A tryptophan in a loop, among residues that mostly belong to helices, is the landmark of the site on this target, an HTH psq-type domain-containing protein from an unclassified Rathayibacter. The sequence may represent just one domain.

Target: MRLSDEQKTKLAAEYAAGGNIRQLAMSWGVSREAVRSALKQQHVPVRQVVLTENQLEDAASMKTRGWSLNQLGALYGVDPKTMKARLLARAQGSE

The binder is a 113-residue nanobody, starting from: DVQLVESGGGLVQPGGSLRLSCAASESIFSNTLMAWYRQGPGEQRELVAVINSVGIAVYADSVKGRFTISRDNAKNMVYLLMSNLRPEDTAVYYCNRILSEPWGQGTQVTVSS

Predicted structure:
């Protein structure tokens, strides 16, 4: 309802270009459900949020340099608890 | 072939402002995390600001509230607005994708009375 058909088209294009639902909700100032609804109306399937190995390596390096889980969560569109779990699993897996 | 061009640096007095610009090739810029770094004399290069593809930004504590990173995805440009500059902000400033190579030449910022 808040998003026009033109806005839904632009939002879907940003999603296809790599934005995830949490990032887009924050950027557009709408709920995640509104983003999901817009993607459904544009026939865009919702994908799993997957941080690549390179992204996790970058995030781990930033964490070591003093960047917070909240900052990393905002950048990658992942809630801070999930970011913490992924970084811990990576560190434990290297032992 | 240079794919990153930083500009806008200069000499300013403490408390002054500068706006840095970064032109990046589409292959570097497209839908990635872009960042500004700085390297002071005899120091390691440090991250000062990071911005994702949808415009969400985070900052190092040393510059928070004074620096603003922004991006123009249509023009493949990244900017850093620096205000209330201090002598410790003196450095060569670089833009790049997050934690990536190669580097541009950078732009010198000197804060001195």

Nothing here is measured: the structures are computed, and each mutation's effect is inferred from how a model rates the predicted interface. Numbering is sequential along each chain, with no antibody scheme. Every variant is made from, and compared with, the working design, meaning the best so far.

What happens with I56→T in CDR2 and L99→G in CDR3?

Result: Predicted affinity decreases. Binder I56 lies against target Q23, M26 and A74, whereas threonine reaches only A74. Glycine all but loses leucine's contact with target D58, and the binder's hydrogen bond to target S27 disappears. Both mutations shrink a side chain, so lost contact surface is a likely cause.

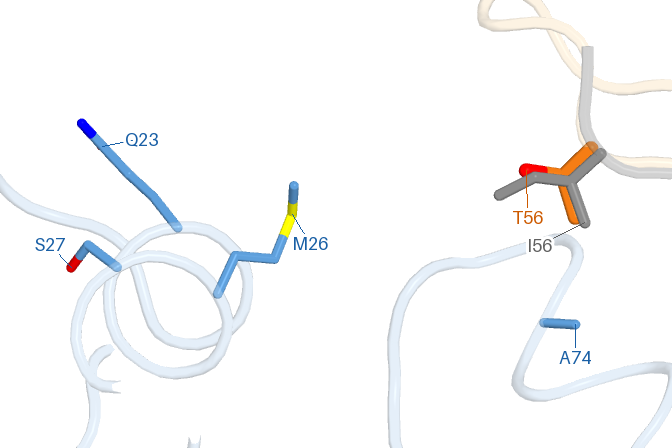
I56→T beside target Q23, M26, S27 and A74, with the old side chain gray, the new one orange and target residues blue. Here and below, any dashes link polar atoms that lie close in one sampled model; some don't hold up in repeat predictions, and the text doesn't count them.

How do V50→I and V58→Y, both in CDR2, fare?

Result: The variant is much less likely to bind, by the model. Binder V50 originally touches target L75, and V58 nestles among target W67, Q71 and L75. With both enlarged, no reliable pose emerges. Crowding is plausible, though either mutation could be responsible.

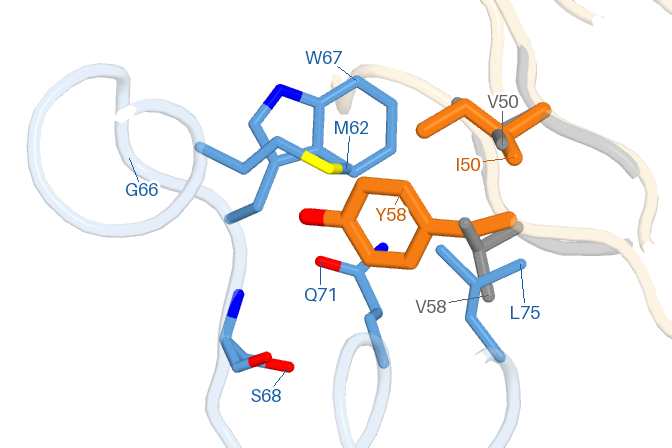
V58→Y and V50→I laid onto the earlier pose, near target M62, W67, Q71 and L75.

What about V54→Y and V58→P in the same loop?

Result: Predicted binding is far weaker, and the model cannot place the binder with confidence. Binder V54 normally touches target Q23 and forms a backbone hydrogen bond to target S27. Tyrosine adds considerable bulk there, while proline at 58 restricts the backbone and removes a hydrogen-bond donor.

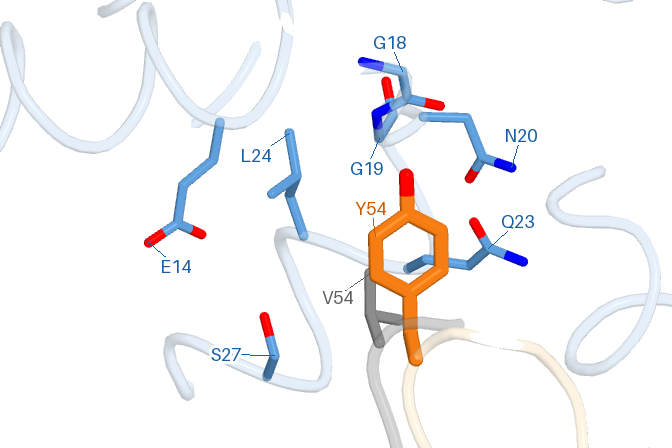
V54→Y with target E14, Q23, L24 and S27.

What follows from N52→D and Y59→F in CDR2?

Result: The pair is expected to hurt greatly, leaving no dependable pose. Binder N52 hydrogen-bonds to the backbone of target L75, and aspartate lacks the amide donor that could serve a backbone carbonyl. Binder Y59 bonds to target Q71 through its own backbone, which phenylalanine retains, so suspicion falls more on N52→D.

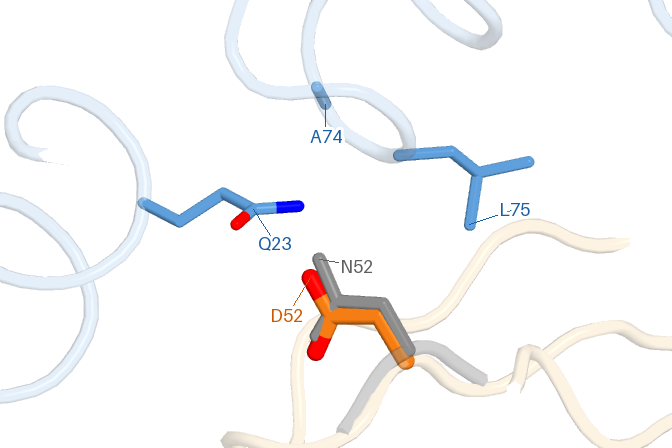
N52→D laid onto the earlier pose, beside target Q23, A74 and L75.

What is the effect of T32→S in CDR1 and E101→D in CDR3?

Result: Predicted affinity is essentially unchanged. Both mutations are conservative, and neither position touches the target consistently before or after. The starting sequence remains the working design.

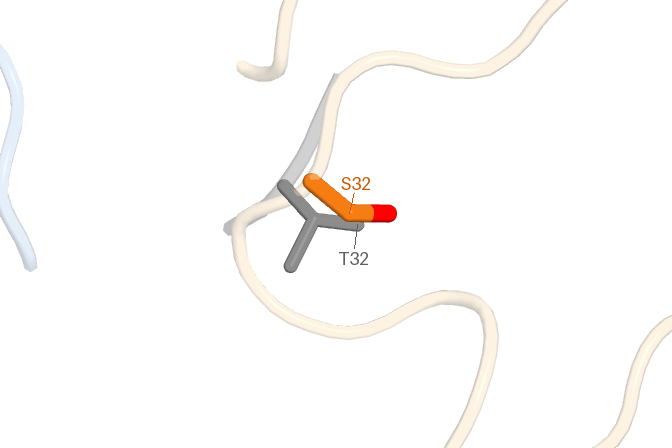
T32→S, with no target residue near enough to draw.

What does V58→W do on its own?

Result: Predicted affinity decreases sharply, and the binder has no settled placement. This variant isolates position 58: the space among target W67, Q71 and L75 apparently suits a compact valine and cannot take a large ring. That would also fit the earlier tyrosine there.

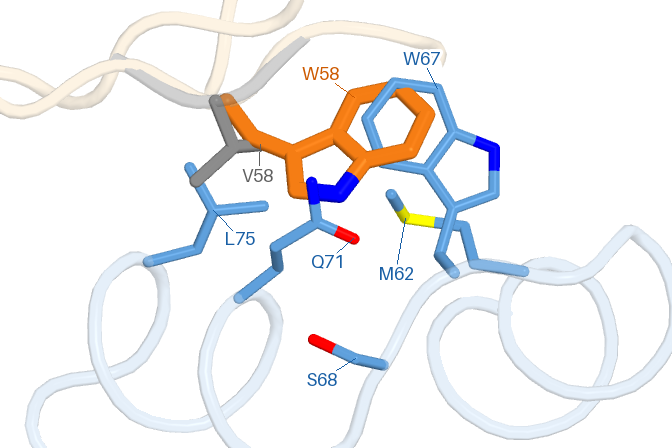
V58→W laid onto the earlier pose, near target W67, Q71 and L75.

How does the model respond to V54→L in CDR2 with L99→R in CDR3?

Result: Predicted binding is stronger, and both mutations enter the working design. Binder L54 gives up the backbone bond to target S27 but reaches target L24 as well as Q23. At 99, a nonpolar contact with target D58 becomes salt bridges to E57 and D58, a natural match for this acidic patch. Binder V50 also gains target M62 and W67. The two mutations' shares cannot be separated.

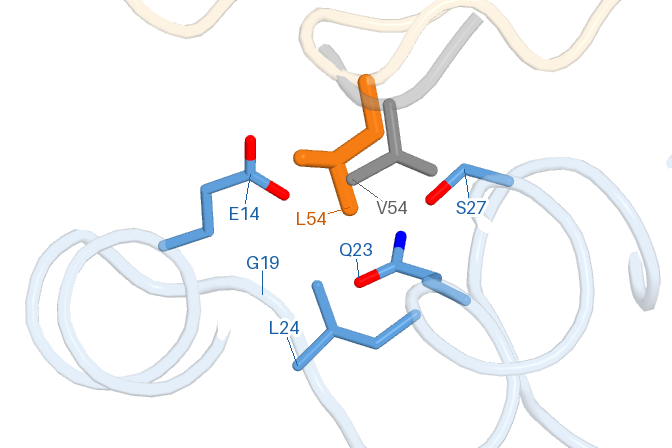
V54→L with target E14, Q23, L24 and S27.

What if V58→Y is combined with R99→I?

Result: By the model, binding becomes far less likely, with no trustworthy pose. Isoleucine cannot form arginine's salt bridges to target E57 and D58, and tyrosine again puts a ring in the valine's place beside target W67, which may be enough by itself.

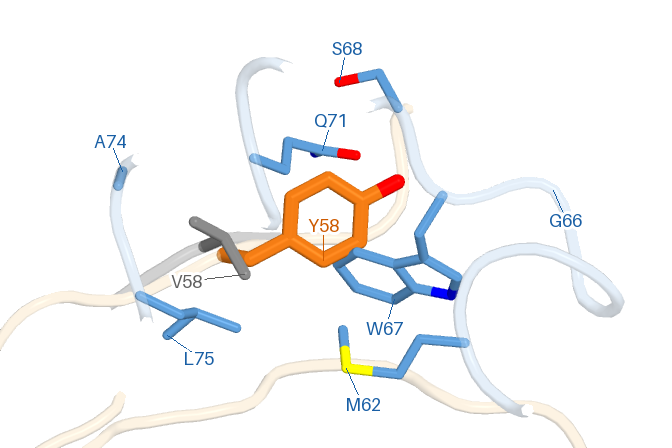
V58→Y laid onto the earlier pose, near target W67, Q71, A74 and L75.

How do L54→I in CDR2 and I98→T in CDR3 compare?

Result: Predicted affinity drops steeply. Isoleucine at 54, branching nearer the backbone, keeps target Q23 but misses L24. Binder I98 touches target D58 and M62, whereas threonine offers only a hydrogen bond to D58. Binder V50 also loses target M62, and I56 loses target M26 and S27. One new polar bond seems poor compensation for so much packing.

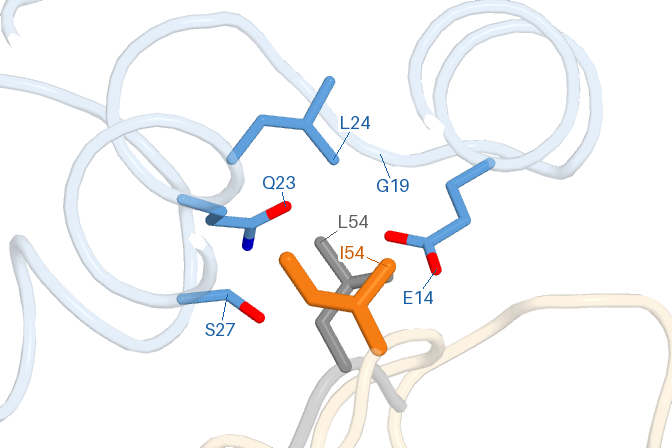
L54→I with target E14, Q23, L24 and S27.

What comes of V50→G with R99→Y?

Result: Together they are expected to hurt badly. Binder V50 contacts target M62, W67 and L75, while glycine only grazes L75. Tyrosine at 99 rests against target D58, S61 and M62 but forms no salt bridge. A hollow in the hydrophobic patch and the missing charge could both matter, despite a new bond from binder N52 to the backbone of target A74.

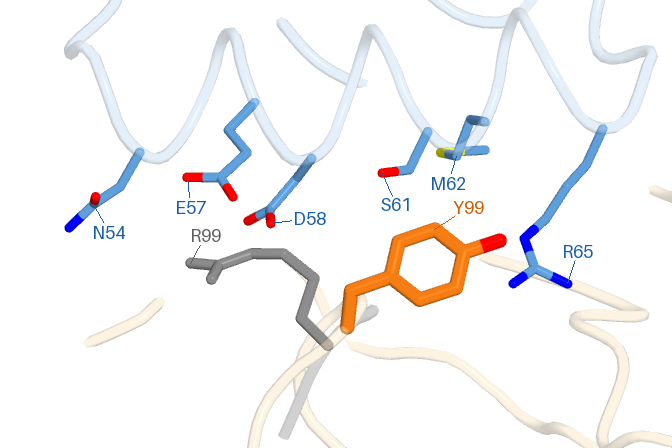
R99→Y with target E57, D58, S61 and M62.

And V50→T with L54→N, both in CDR2?

Result: Predicted binding weakens greatly. Threonine resembles valine in shape, yet keeps only target L75. Asparagine at 54 leaves target Q23 and L24 and just brushes G18, while binder I56 loses target Q23, M26 and S27. Polar groups appear ill suited to at least one of these positions.

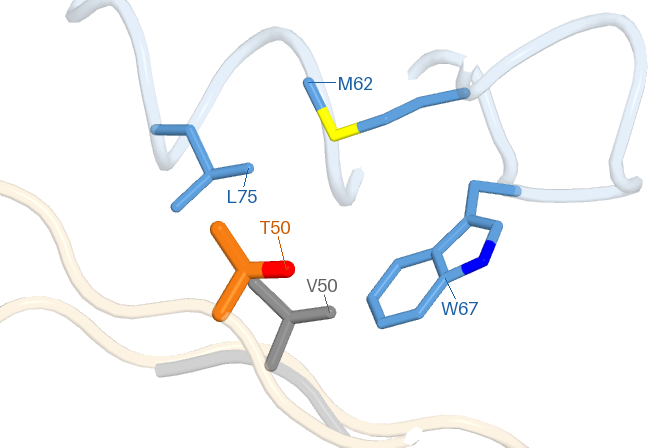
V50→T with target M62, W67 and L75.

What does Y59→Q alone do in CDR2?

Result: Predicted affinity stays about level, and the mutation is not kept. The hydrogen bond to target Q71 survives because it uses the binder's backbone. The ring seems dispensable, which points further to N52→D as the cause of the earlier loss alongside Y59→F.

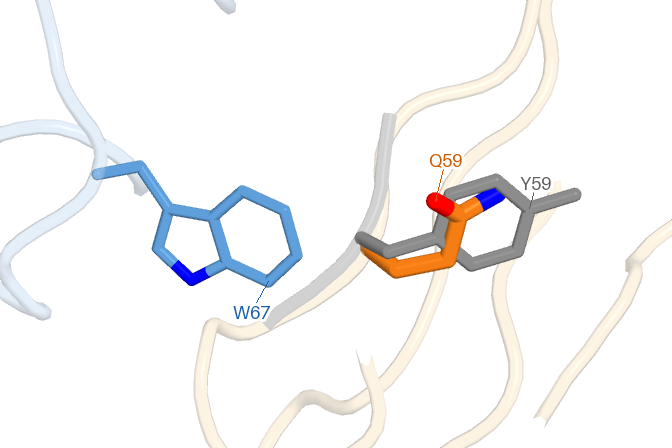
Y59→Q with target W67.

How does L33→Y in CDR1 fare?

Result: Predicted affinity increases, and Y33 joins the working design. Like leucine, tyrosine lies against target L75 and Y76, but it adds a hydrogen bond to target Q23. Elsewhere, binder N52 gains packing with target L75 and binder R45 a backbone bond to target R65, although V50 loses target W67 and I56 loses target S27. The gain belongs to this one mutation, probably because the ring preserves packing while the hydroxyl reaches a polar partner.

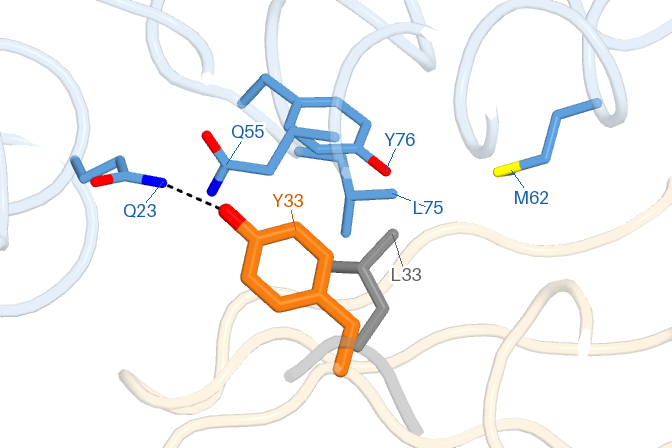
L33→Y with target Q23, L75 and Y76.

What about S53→T in CDR2 with R99→K in CDR3?

Result: The variant is more likely to bind, by the model, and becomes the working design. Position 53 has no lasting target contact either way. Binder R99 bridges to target E57 and D58 and touches S61; lysine keeps the D58 bridge and hydrogen-bonds to target N54. Binder R45's backbone bond is lost. Lysine may fit this patch better, but an indirect effect of T53 cannot be excluded.

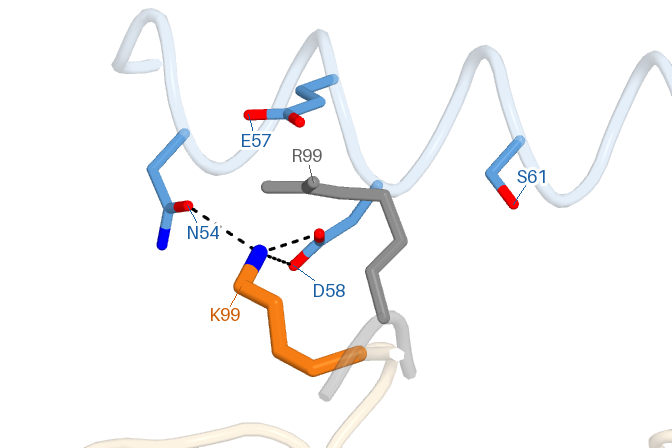
R99→K with target N54, E57, D58 and S61.

What happens when I56→M accompanies I98→L?

Result: Predicted binding is much weaker. Methionine at 56 still meets target Q23, M26 and S27, and leucine at 98 still meets target D58 and M62. The contacts do not explain the loss, though isoleucine's particular shape may matter at one or both positions.

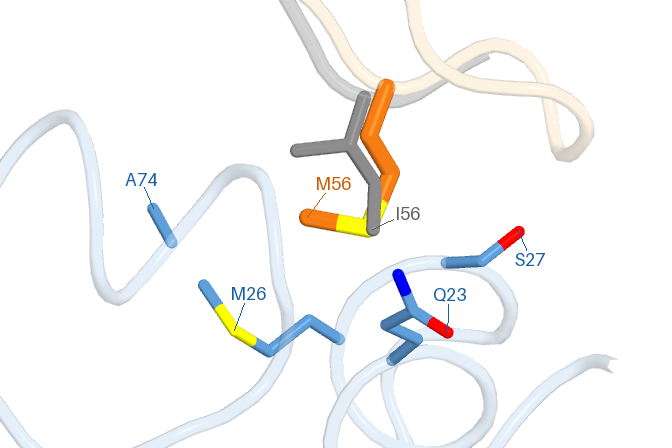
I56→M with target Q23, M26, S27 and A74.

How do L54→N and I56→L fare together?

Result: Predicted affinity falls heavily, and no convincing pose remains. In the working design, binder L54 covers target E14, Q23 and L24, with I56 alongside on target Q23, M26 and S27. Making one polar and reshaping the other may loosen this whole patch.

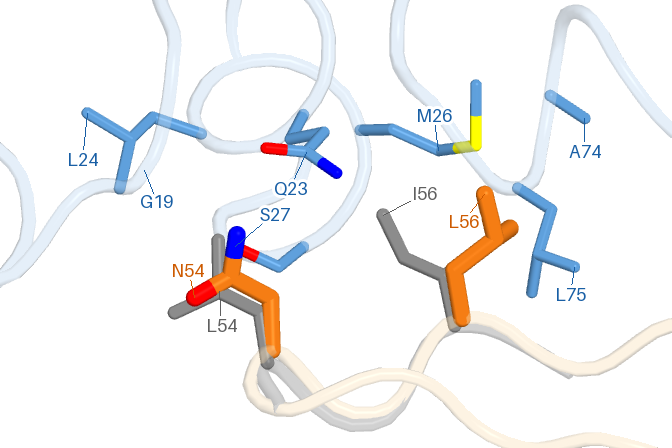
I56→L and L54→N laid onto the earlier pose, near target Q23, L24, M26 and S27.

What is the outcome of Y33→F with L54→R?

Result: These mutations are expected to hurt severely. Phenylalanine keeps target L75 and Y76 but has no hydroxyl to bond with Q23. Arginine at 54 finds no stable partner, even though the leucine it replaces touches acidic target E14. Binder I56 slips from target Q23 and M26 toward A74. Both losses may contribute, despite a new bridge from binder K99 to target E57.

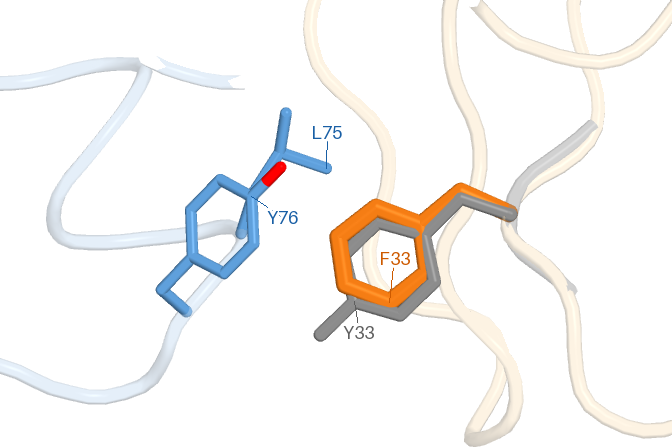
Y33→F with target L75 and Y76, the old binder laid onto the new pose.

What does pairing L54→R with I98→R do?

Result: The model rates binding as far less likely. The pose shifts, and arginine at 54 again has no regular contact. Arginine at 98 forms a salt bridge with target D58 but gives up M62. Binder Y33 and I56 both lose target Q23, and V50 loses target M62. The added charge pair apparently cannot offset the disrupted packing.

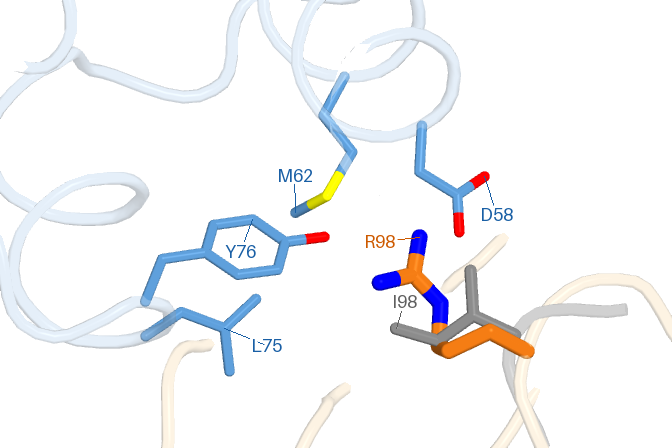
I98→R with target D58, M62, L75 and Y76, the old binder laid onto the new pose.

The best design overall carries L33→Y, S53→T, V54→L and L99→K. Its predicted binding is much stronger than that of the starting nanobody, and its interface is modelled with confidence.

Final sequence: DVQLVESGGGLVQPGGSLRLSCAASESIFSNTYMAWYRQGPGEQRELVAVINTLGIAVYADSVKGRFTISRDNAKNMVYLLMSNLRPEDTAVYYCNRIKSEPWGQGTQVTVSS

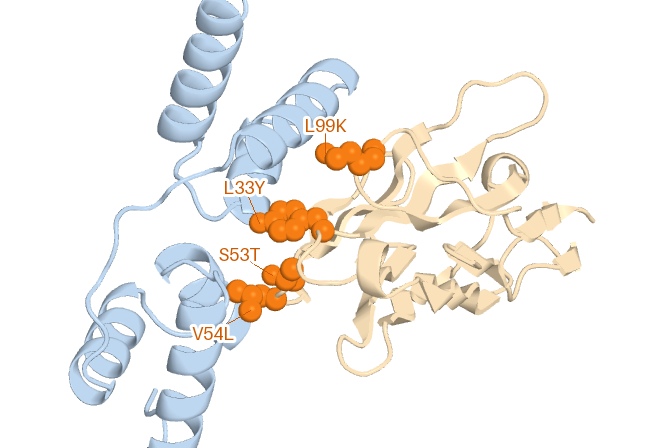
The whole final complex, with the target pale blue, the binder pale orange and side chains that differ from the start as orange spheres.

For this target, the predictions favor closely fitted hydrophobic side chains supported by a few polar bonds. Binder L47, V50, V58, A60 and I98 cover the patch formed by target M62, W67 and L75, while binder L54 and I56 cover the helix bearing target Q23, L24, M26 and S27. Position 33 does best with a tyrosine that meets target L75 and Y76 and bonds to Q23. Position 99 favors a positive charge near target D58, with lysine in the best design. Keep binder N52 for its bond to the backbone of target L75; position 59 bonds through its own backbone and tolerates glutamine.

The predictions argue against large rings at 58, aspartate at 52, and small, polar or charged replacements at 50, 54, 56 and 98. Even similar hydrophobic substitutes at those four positions appear in variants with much weaker predicted binding. Most of these warnings come from paired mutations, and only tryptophan at 58 is shown to be unfavorable on its own.